# Recognition of a Pseudomonas DUF1652 protein by a nanobody

The surface that this nanobody covers is built from β-strands and an adjoining helix. The strands offer acidic and hydrophobic side chains, along with backbone groups free to hydrogen-bond, while the helix mixes nonpolar and charged residues. The surface belongs to a DUF1652 domain-containing protein from Pseudomonas, of which the sequence here may be a single domain.

Target: MTAPEEKSVEGLRHAFEPFRTEIVSNGTDIELQVYDPANIDPCIVVFPQSRIDSEEGFDQIVAEVRERLAESTARAKELSRAKDQ

Starting nanobody: DVQLVESGGGLVNPGGSLRLSCAASGRTFSTSAFGWFRQAPGKEREFVVAISAGGFTLDAVSLEGRFTISRDNAKNTVYLQINSLRPEDTAVYYCASVDAGDVVFNDRLEDFDYWGQGTLVTVSS

Computed backbone of the complex, before any changes:
């Protein structure tokens, strides 16, 4: 058992609170699923585990996933307005 | 760099199955992620399925699990198994790849660096 891996995964979970997250590692890649109730489907990303070995890599991953979540929410709002028109 | 060549397309009956192949060359296959996309006539190219270097798979929810990606590192080949074929599956199917170390997001074309020429799958009506 490796404490650094557990700390990095814990950090990812906290970075996306209050959204529910599912995080799985296979030793090479990490699969992160973020459940945003504003969206029907979860945001699913897969990236090399080494990306979160550094503070810079960790911050970049979090920023990229947050941008993806924001894009999904914007698309959902546009679709809702189109249906009301 | 990386060259991708798809094969296995053709004419098939509805309800049938087809396996597409994507031969990769030019760099280390085992550390790359791969994806399949398709483009139907008059439509934009859409994500089908992807596989990471470590073997995690991502698929488009709307395709109901009918599409399965696999990889054979010994042959430097990626496969797409298409089952229960429907006329709406008629499209040009493209293989794509991402360099080792890159992030793979589902349904994002801009995440893939290299693309094959495509192989046509036609499902008769």
């Amino acid at each position: 058992m490796t404490a650094p891996e557990e700390k990095s995964v814990e950090g990812l979970r906290h970075a996306f609170e209050p959204f529910r997250t599912e995080i799985v590692s296979n030793g090479t890649d990490i699969e992160l699923q973020v459940y945003d109730p504003a969206n029907i489907d979860p945001c699913i990303v897969v990236f090399p585990q080494s990306r979160i070995d550094s503070e810079e890599g960790f911050d970049q991953i979090v920023a990229e996933v947050r941008e993806r979540l924001a894009e999904s929410t914007a698309r959902a709002k546009e679709l809702s307005r189109a249906k009301d028109q | 760099d990386v060259q991708l060549v798809e094969s296995g397309g053709g004419l098939v009956n509805p309800g049938g199955s087809l396996r597409l192949s994507c031969a990769a060359s030019g760099r280390t296959f085992s550390t790359s992620a791969f994806g399949w996309f398709r483009q139907a006539p008059g439509k934009e190219r859409e994500f089908v399925v992807a596989i990471s270097a470590g073997g995690f798979t991502l698929d488009a929810v709307s395709l109901e699990g009918r599409f399965t990606i696999s990889r054979d590192n010994a042959k430097n080949t990626v496969y797409l198994q298409i089952n229960s074929l429907r006329p709406e599956d008629t499209a040009v199917y493209y293989c794509a790849s991402v360099d080792a170390g890159d992030v793979v997001f589902n349904d994002r074309l801009e995440d893939f660096d290299y693309w094959g020429q495509g192989t046509l799958v036609t499902v008769s009506s």

Residues are numbered sequentially along each chain, without an antibody numbering scheme. All structures and changes in binding described here are computational predictions, and none has been measured.

At the outset, Ser52 and Gly54 of the binder's CDR2 loop hydrogen-bond to target Asp29, while binder Phe56 and Leu58 lie across the strands. In CDR3, Val104 pairs its backbone with that of target Val46, Phe105 lodges between strand and helix, and Asp107 forms a salt bridge with target Arg68. Each variant is made from, and compared with, the best design so far, called the reference.

## Arg108Gln

With Arg108Gln in CDR3, the binder's predicted hold on the target is essentially unchanged, and the reference stays. The arginine pairs with target Glu71 but also lies against the like-charged target Arg68. Glutamine keeps the Arg68 contact while shedding both attraction and repulsion, which may roughly cancel. Nearby, binder Asn106 gains a hydrogen bond to the backbone of target Ile44, and binder Asp107 a salt bridge with target Arg75.

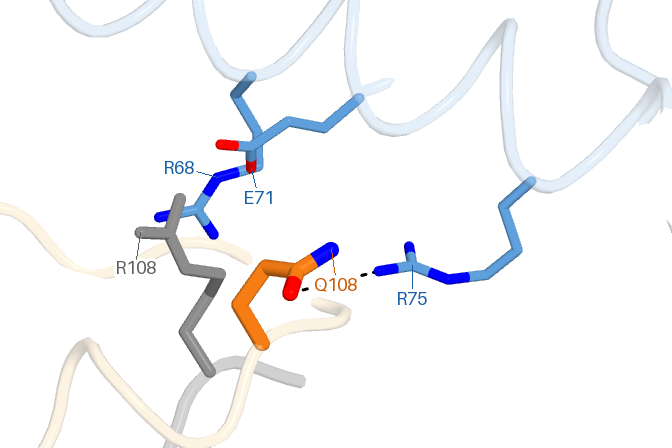
Arg108Gln, with the old side chain in gray, the new one in orange, and target Arg68, Glu71 and Arg75 in blue. Each close-up shows one of several predicted models, with close polar atoms joined by dashes; a bond that most other predictions lack is treated as absent in the text.

## Gly54Ala

Where Gly54Ala is made in CDR2, computed affinity slips. The glycine backbone hydrogen-bonds to target Asn26 and Asp29, whereas the alanine variant cannot be placed reliably on the target. So close an approach may leave no room for a methyl group, or may need a backbone conformation that favors glycine.

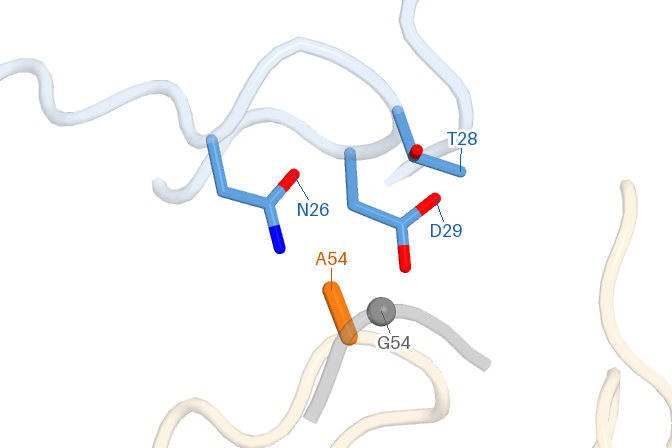
Gly54Ala beside target Asn26, Thr28 and Asp29.

## Gly54Asn/Asp102Phe

With Gly54Asn/Asp102Phe, the binder is expected to bind less tightly. The hydrogen-bonding glycine acquires a side chain, and a CDR3 aspartate that only grazes target Pro48 becomes aromatic. The resulting binding mode is uncertain. Losing the glycine could suffice to explain the decline, but the two effects cannot be separated.

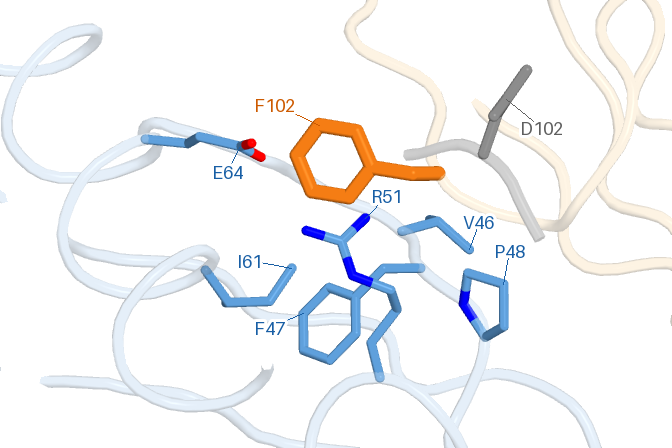
Asp102Phe laid onto the reference pose, with target residues including Phe47, Pro48 and Arg51.

## Arg108Leu

With Arg108Leu, the modelled hold loosens. The arginine's contacts with target Arg68 and Glu71 give way to a poorly defined complex. Since glutamine is tolerated, the missing salt bridge is an unlikely explanation by itself. This charged neighborhood more probably prefers a polar side chain.

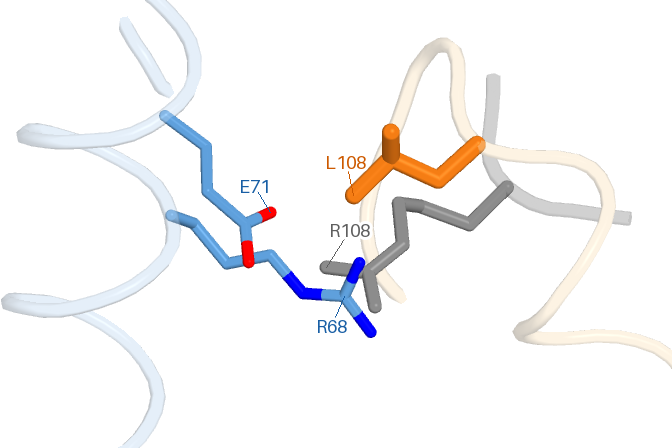
Arg108Leu beside target Arg68 and Glu71.

## Ser52His/Val103Met

Where Ser52His/Val103Met is introduced, predicted affinity falls. In the reference, the serine hydrogen-bonds to target Asp29 and the CDR3 valine rests against target Phe47. Both replacements are larger and either might crowd the interface, though no dependable arrangement emerges to confirm this.

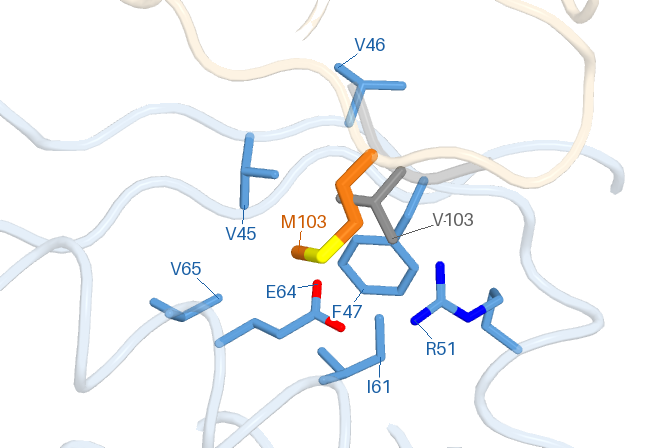
Val103Met among target residues including Phe47, Arg51 and Ile61.

## Val103Thr/Asn106Leu

With Val103Thr/Asn106Leu, the binder is expected to bind far more tightly, and this variant becomes the reference. Threonine, similar to valine in shape, keeps the contact with target Phe47 and adds a hydrogen bond to target Arg51. Leucine lies against target Ile44, as asparagine does, but offers a better hydrophobic match, and their backbones now hydrogen-bond. Either mutation or both may account for the gain.

CDR2 adjusts as well. Ser52 and Gly54 release target Asp29, and Gly54 also leaves target Asn26, bonding instead to target Glu31.

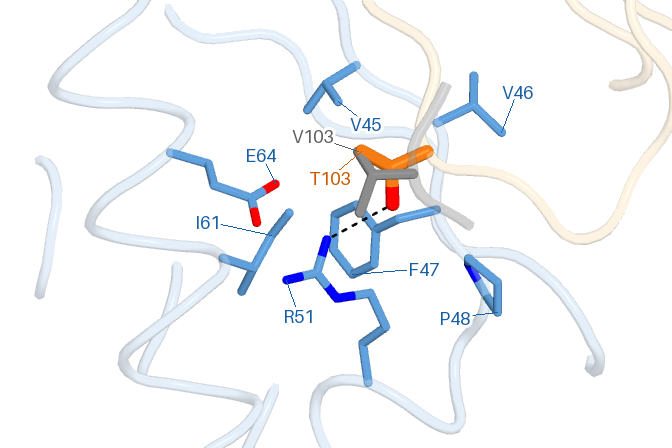
Val103Thr among target residues including Phe47, Arg51 and Ile61.

## Gly54Ile/Leu106Pro

With Gly54Ile/Leu106Pro, the predicted hold loosens greatly. Both original residues make backbone hydrogen bonds, the glycine to target Glu31 and the leucine to target Ile44. Proline lacks the amide hydrogen used in strand pairing, and isoleucine adds bulk where even alanine is unfavorable. Both are plausible causes, but the variant's placement is too uncertain to judge.

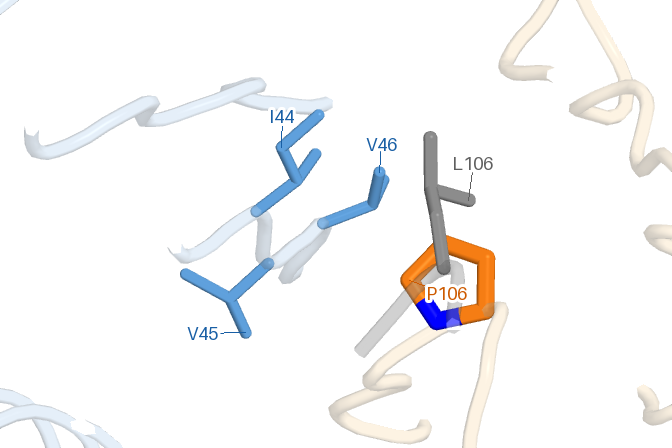
Leu106Pro beside target Ile44, Val45 and Val46.

## Asp102Glu

Where Asp102Glu is made, computed affinity climbs, and the mutation joins the reference. Either acid merely brushes target Val46, Phe47 and Pro48, so its own contacts do not explain the gain. Binder Val104 now nestles against target Val46, which suggests an indirect effect on the loop.

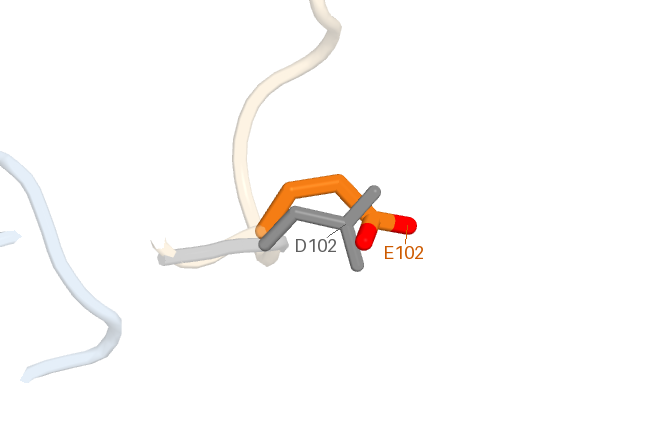
Asp102Glu, with no target residue near enough to be drawn.

## Leu58Arg/Phe105Ile

With Leu58Arg/Phe105Ile, the binder is expected to bind much less tightly. The phenylalanine spans target Cys43 and Val45 on the strand and Glu64, Val65 and Arg68 on the helix, whereas isoleucine only skims the strand. Arginine at binder position 58 stays against target Ile44 and bonds to its backbone, but lacks the leucine's contact with target Pro42. The binder shifts, and CDR2 returns from target Glu31 to Asp29. Loss of the ring is a likely contributor, although it is not tested alone.

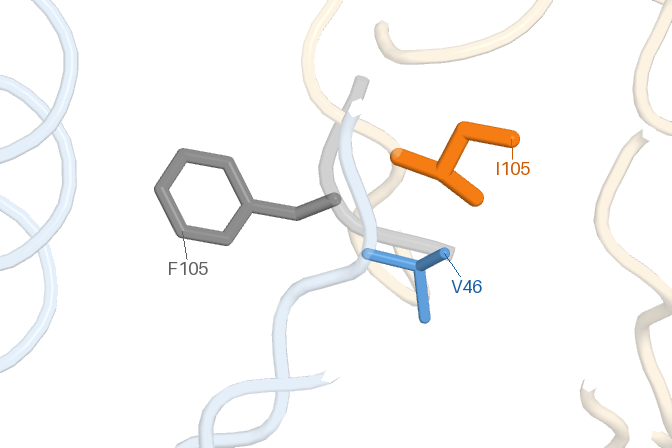
Phe105Ile near target Val46, with the old binder laid onto the new pose.

## Ala53Glu/Glu102Tyr

With Ala53Glu/Glu102Tyr, the modelled hold weakens sharply. Binder Ala53 hardly reaches target Glu31, and its replacement leans on target Thr28. The tyrosine stays peripheral like the glutamate before it, grazing target Pro48 and Arg51. The binder again shifts and loses its CDR2 hydrogen bonds to Glu31. A new negative charge near the target's acidic strand may be to blame, but so may the tyrosine.

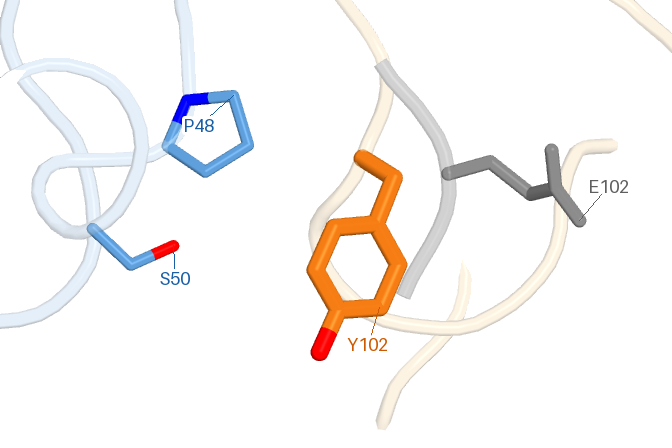
Glu102Tyr near target Pro48 and Ser50, with the old binder laid onto the new pose.

## Gly55Ala

Where Gly55Ala is made, predicted affinity is roughly preserved, and the reference keeps its glycine. Both residues make only glancing contact with target Glu31. Unlike neighboring Gly54, this CDR2 position appears to accommodate a methyl group.

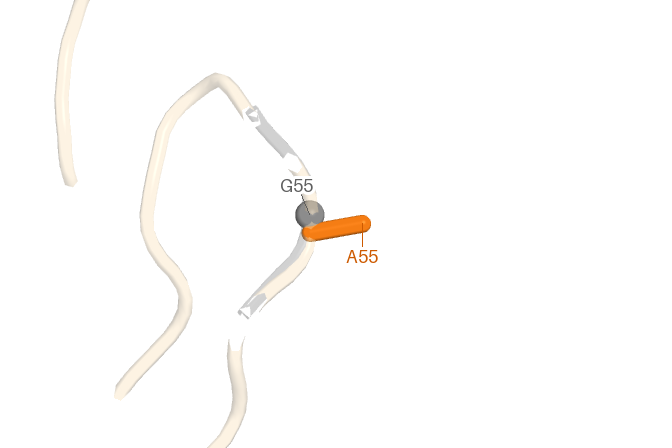
Gly55Ala, with no target residue close enough to appear.

## Thr103Val

With Thr103Val, the binder is expected to bind far less tightly. Valine touches target Phe47 and Ile61 but cannot make the threonine's hydrogen bond to target Arg51. Binder Phe56 also loses contact with target Glu22 and Ile44, and binder Val104 its packing against target Val46. This reversion exchanges only a hydroxyl for a methyl, which implies that the hydroxyl contributes substantially to the earlier gain from Val103Thr/Asn106Leu.

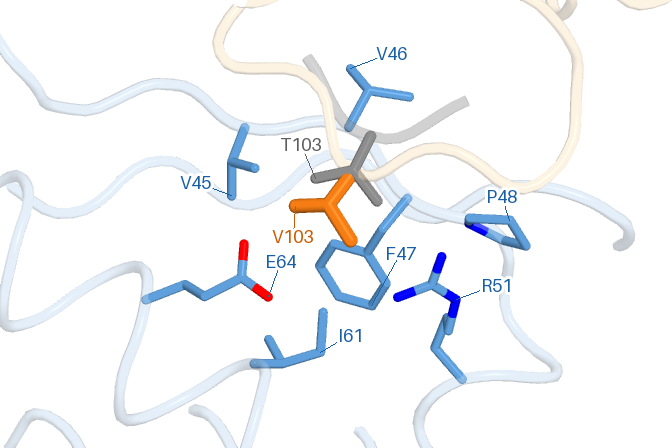
Thr103Val among target residues including Phe47, Arg51 and Ile61.

## Leu106Met

With Leu106Met, the computed hold loosens greatly. Leucine engages target Ile44 through both side chain and backbone, while methionine gives up both interactions and meets target Val46. The binder shifts, and its CDR2 bonds to target Glu31 break. Hydrophobicity alone seems insufficient here, and leucine's branched shape may help keep the paired backbones aligned.

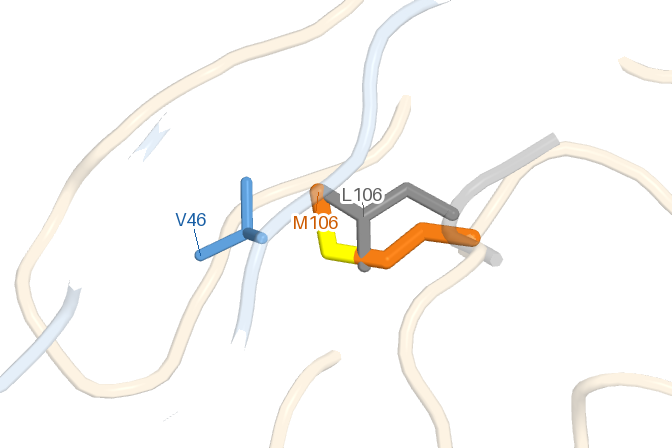
Leu106Met near target Val46, with the old binder laid onto the new pose.

## Ala33Val/Phe56Ile

Where Ala33Val/Phe56Ile is introduced, predicted affinity rises, and both mutations pass into the reference. In CDR1, the alanine has no steady partner, whereas valine reaches target Val46. In CDR2, isoleucine retains the phenylalanine's contacts with target Glu31, Gln33 and Ile44 but drops those with Glu22 and Val24. The gain may reflect the new hydrophobic contact, a better fit of the smaller CDR2 side chain, or both.

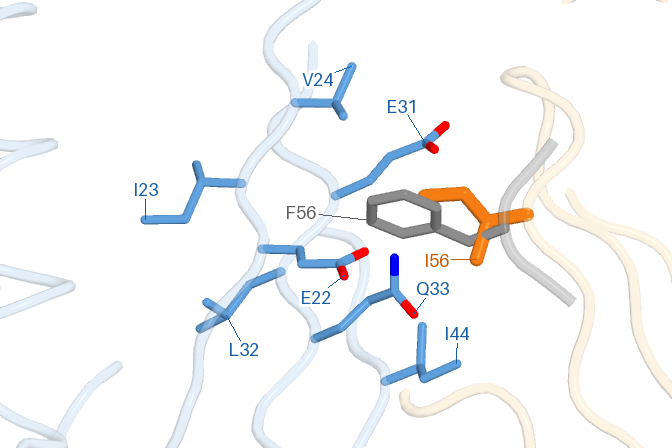
Phe56Ile among target residues including Glu22, Val24, Glu31, Gln33 and Ile44.

## Val33Tyr

With Val33Tyr, the binder is expected to bind much less tightly. Tyrosine preserves the contact with target Val46 and adds a hydrogen bond to target Asp29. However, the backbone of binder Gly101 loses its own bond to Asp29, and binder Ile56 parts from target Gln33. The large ring seems to gain its interaction at the expense of the surrounding loops.

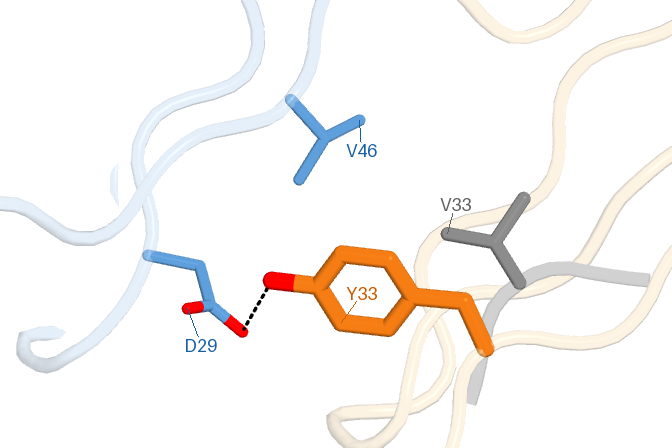
Val33Tyr beside target Asp29 and Val46.

## Gly54Asp/Leu106Phe

With Gly54Asp/Leu106Phe, the predicted hold slackens severely. No trustworthy geometry emerges, so any explanation rests on the reference. Aspartate would bring a negative charge to where the glycine bonds to target Glu31, and phenylalanine may be too bulky to copy leucine's fit against target Ile44.

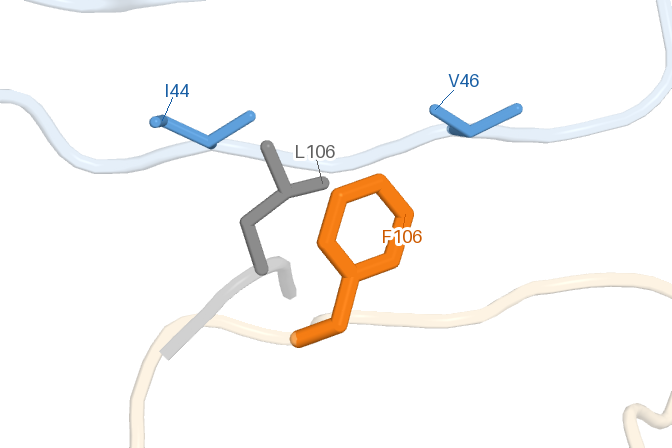
Leu106Phe beside target Ile44 and Val46.

## Leu58Tyr/Arg108Lys

Where Leu58Tyr/Arg108Lys is made, computed affinity slips. Lysine, like arginine, lies against the positively charged target Arg68. Tyrosine keeps the leucine's contact with target Ile44, leaves Pro42, and spreads over target Gln33, Val46 and Glu31, hydrogen-bonding to the last. Binder Gly54 and Ile56 lose their interactions with Glu31, and binder Val33 its contact with Val46. The tyrosine may thus displace useful neighbors, a cost apparently not repaid by a new salt bridge between binder Glu44 and target Arg75.

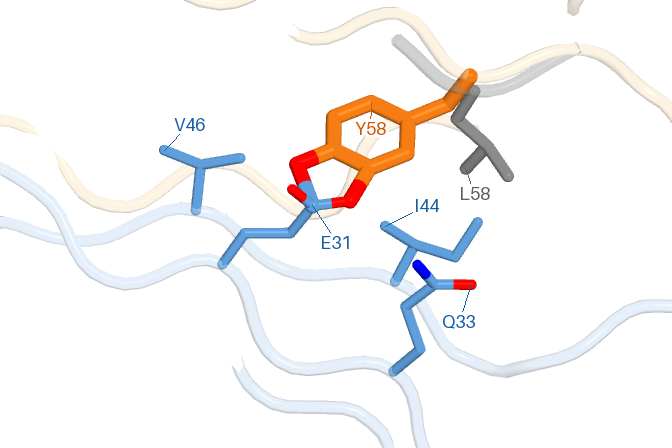
Leu58Tyr with target Glu31, Gln33, Ile44 and Val46, the old binder laid onto the new pose.

## The resulting design

The best design overall carries Ala33Val/Phe56Ile/Asp102Glu/Val103Thr/Asn106Leu. It is predicted to bind far more tightly than the starting nanobody, and its interface is modelled with confidence.

Final nanobody: DVQLVESGGGLVNPGGSLRLSCAASGRTFSTSVFGWFRQAPGKEREFVVAISAGGITLDAVSLEGRFTISRDNAKNTVYLQINSLRPEDTAVYYCASVDAGETVFLDRLEDFDYWGQGTLVTVSS

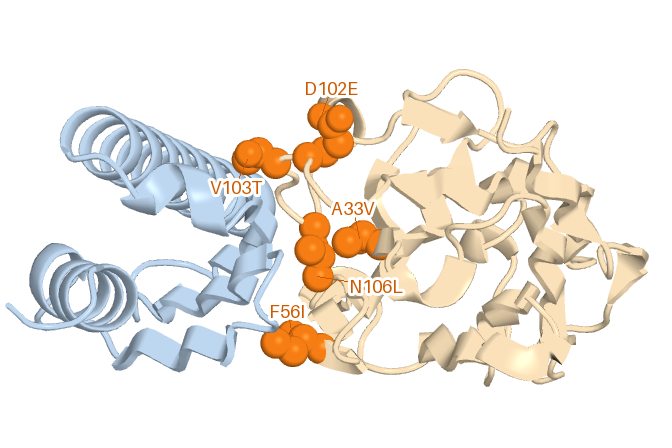
The whole final complex, with the target in pale blue, the binder in pale orange, and side chains that differ from the start as orange spheres.

## What the target asks of a binder

The predictions favor a CDR3 that pairs with the target's strand, joining the backbones of binder Val104 and Leu106 to target Val46 and Ile44. Along this segment they prefer threonine at 103 to reach target Arg51, leucine at 106 against Ile44, and probably an aromatic ring at 105 between strand and helix. At its margins, glutamate is preferred to aspartate at 102, Asp107 pairs with target Arg68, and position 108 accepts arginine or glutamine better than leucine.

In the binder's other loops, the predictions favor compact residues: Ser52 and Gly54 to hydrogen-bond with target Glu31, and aliphatic Val33, Ile56 and Leu58 to cover the strands around target Ile44 and Val46. They argue against replacing Gly54 or Leu106, removing the hydroxyl at 103, or placing tyrosine at 33, and less certainly against large polar residues at 58. On this surface, a new hydrogen bond appears to be a poor bargain when the side chain that makes it dislodges its neighbors.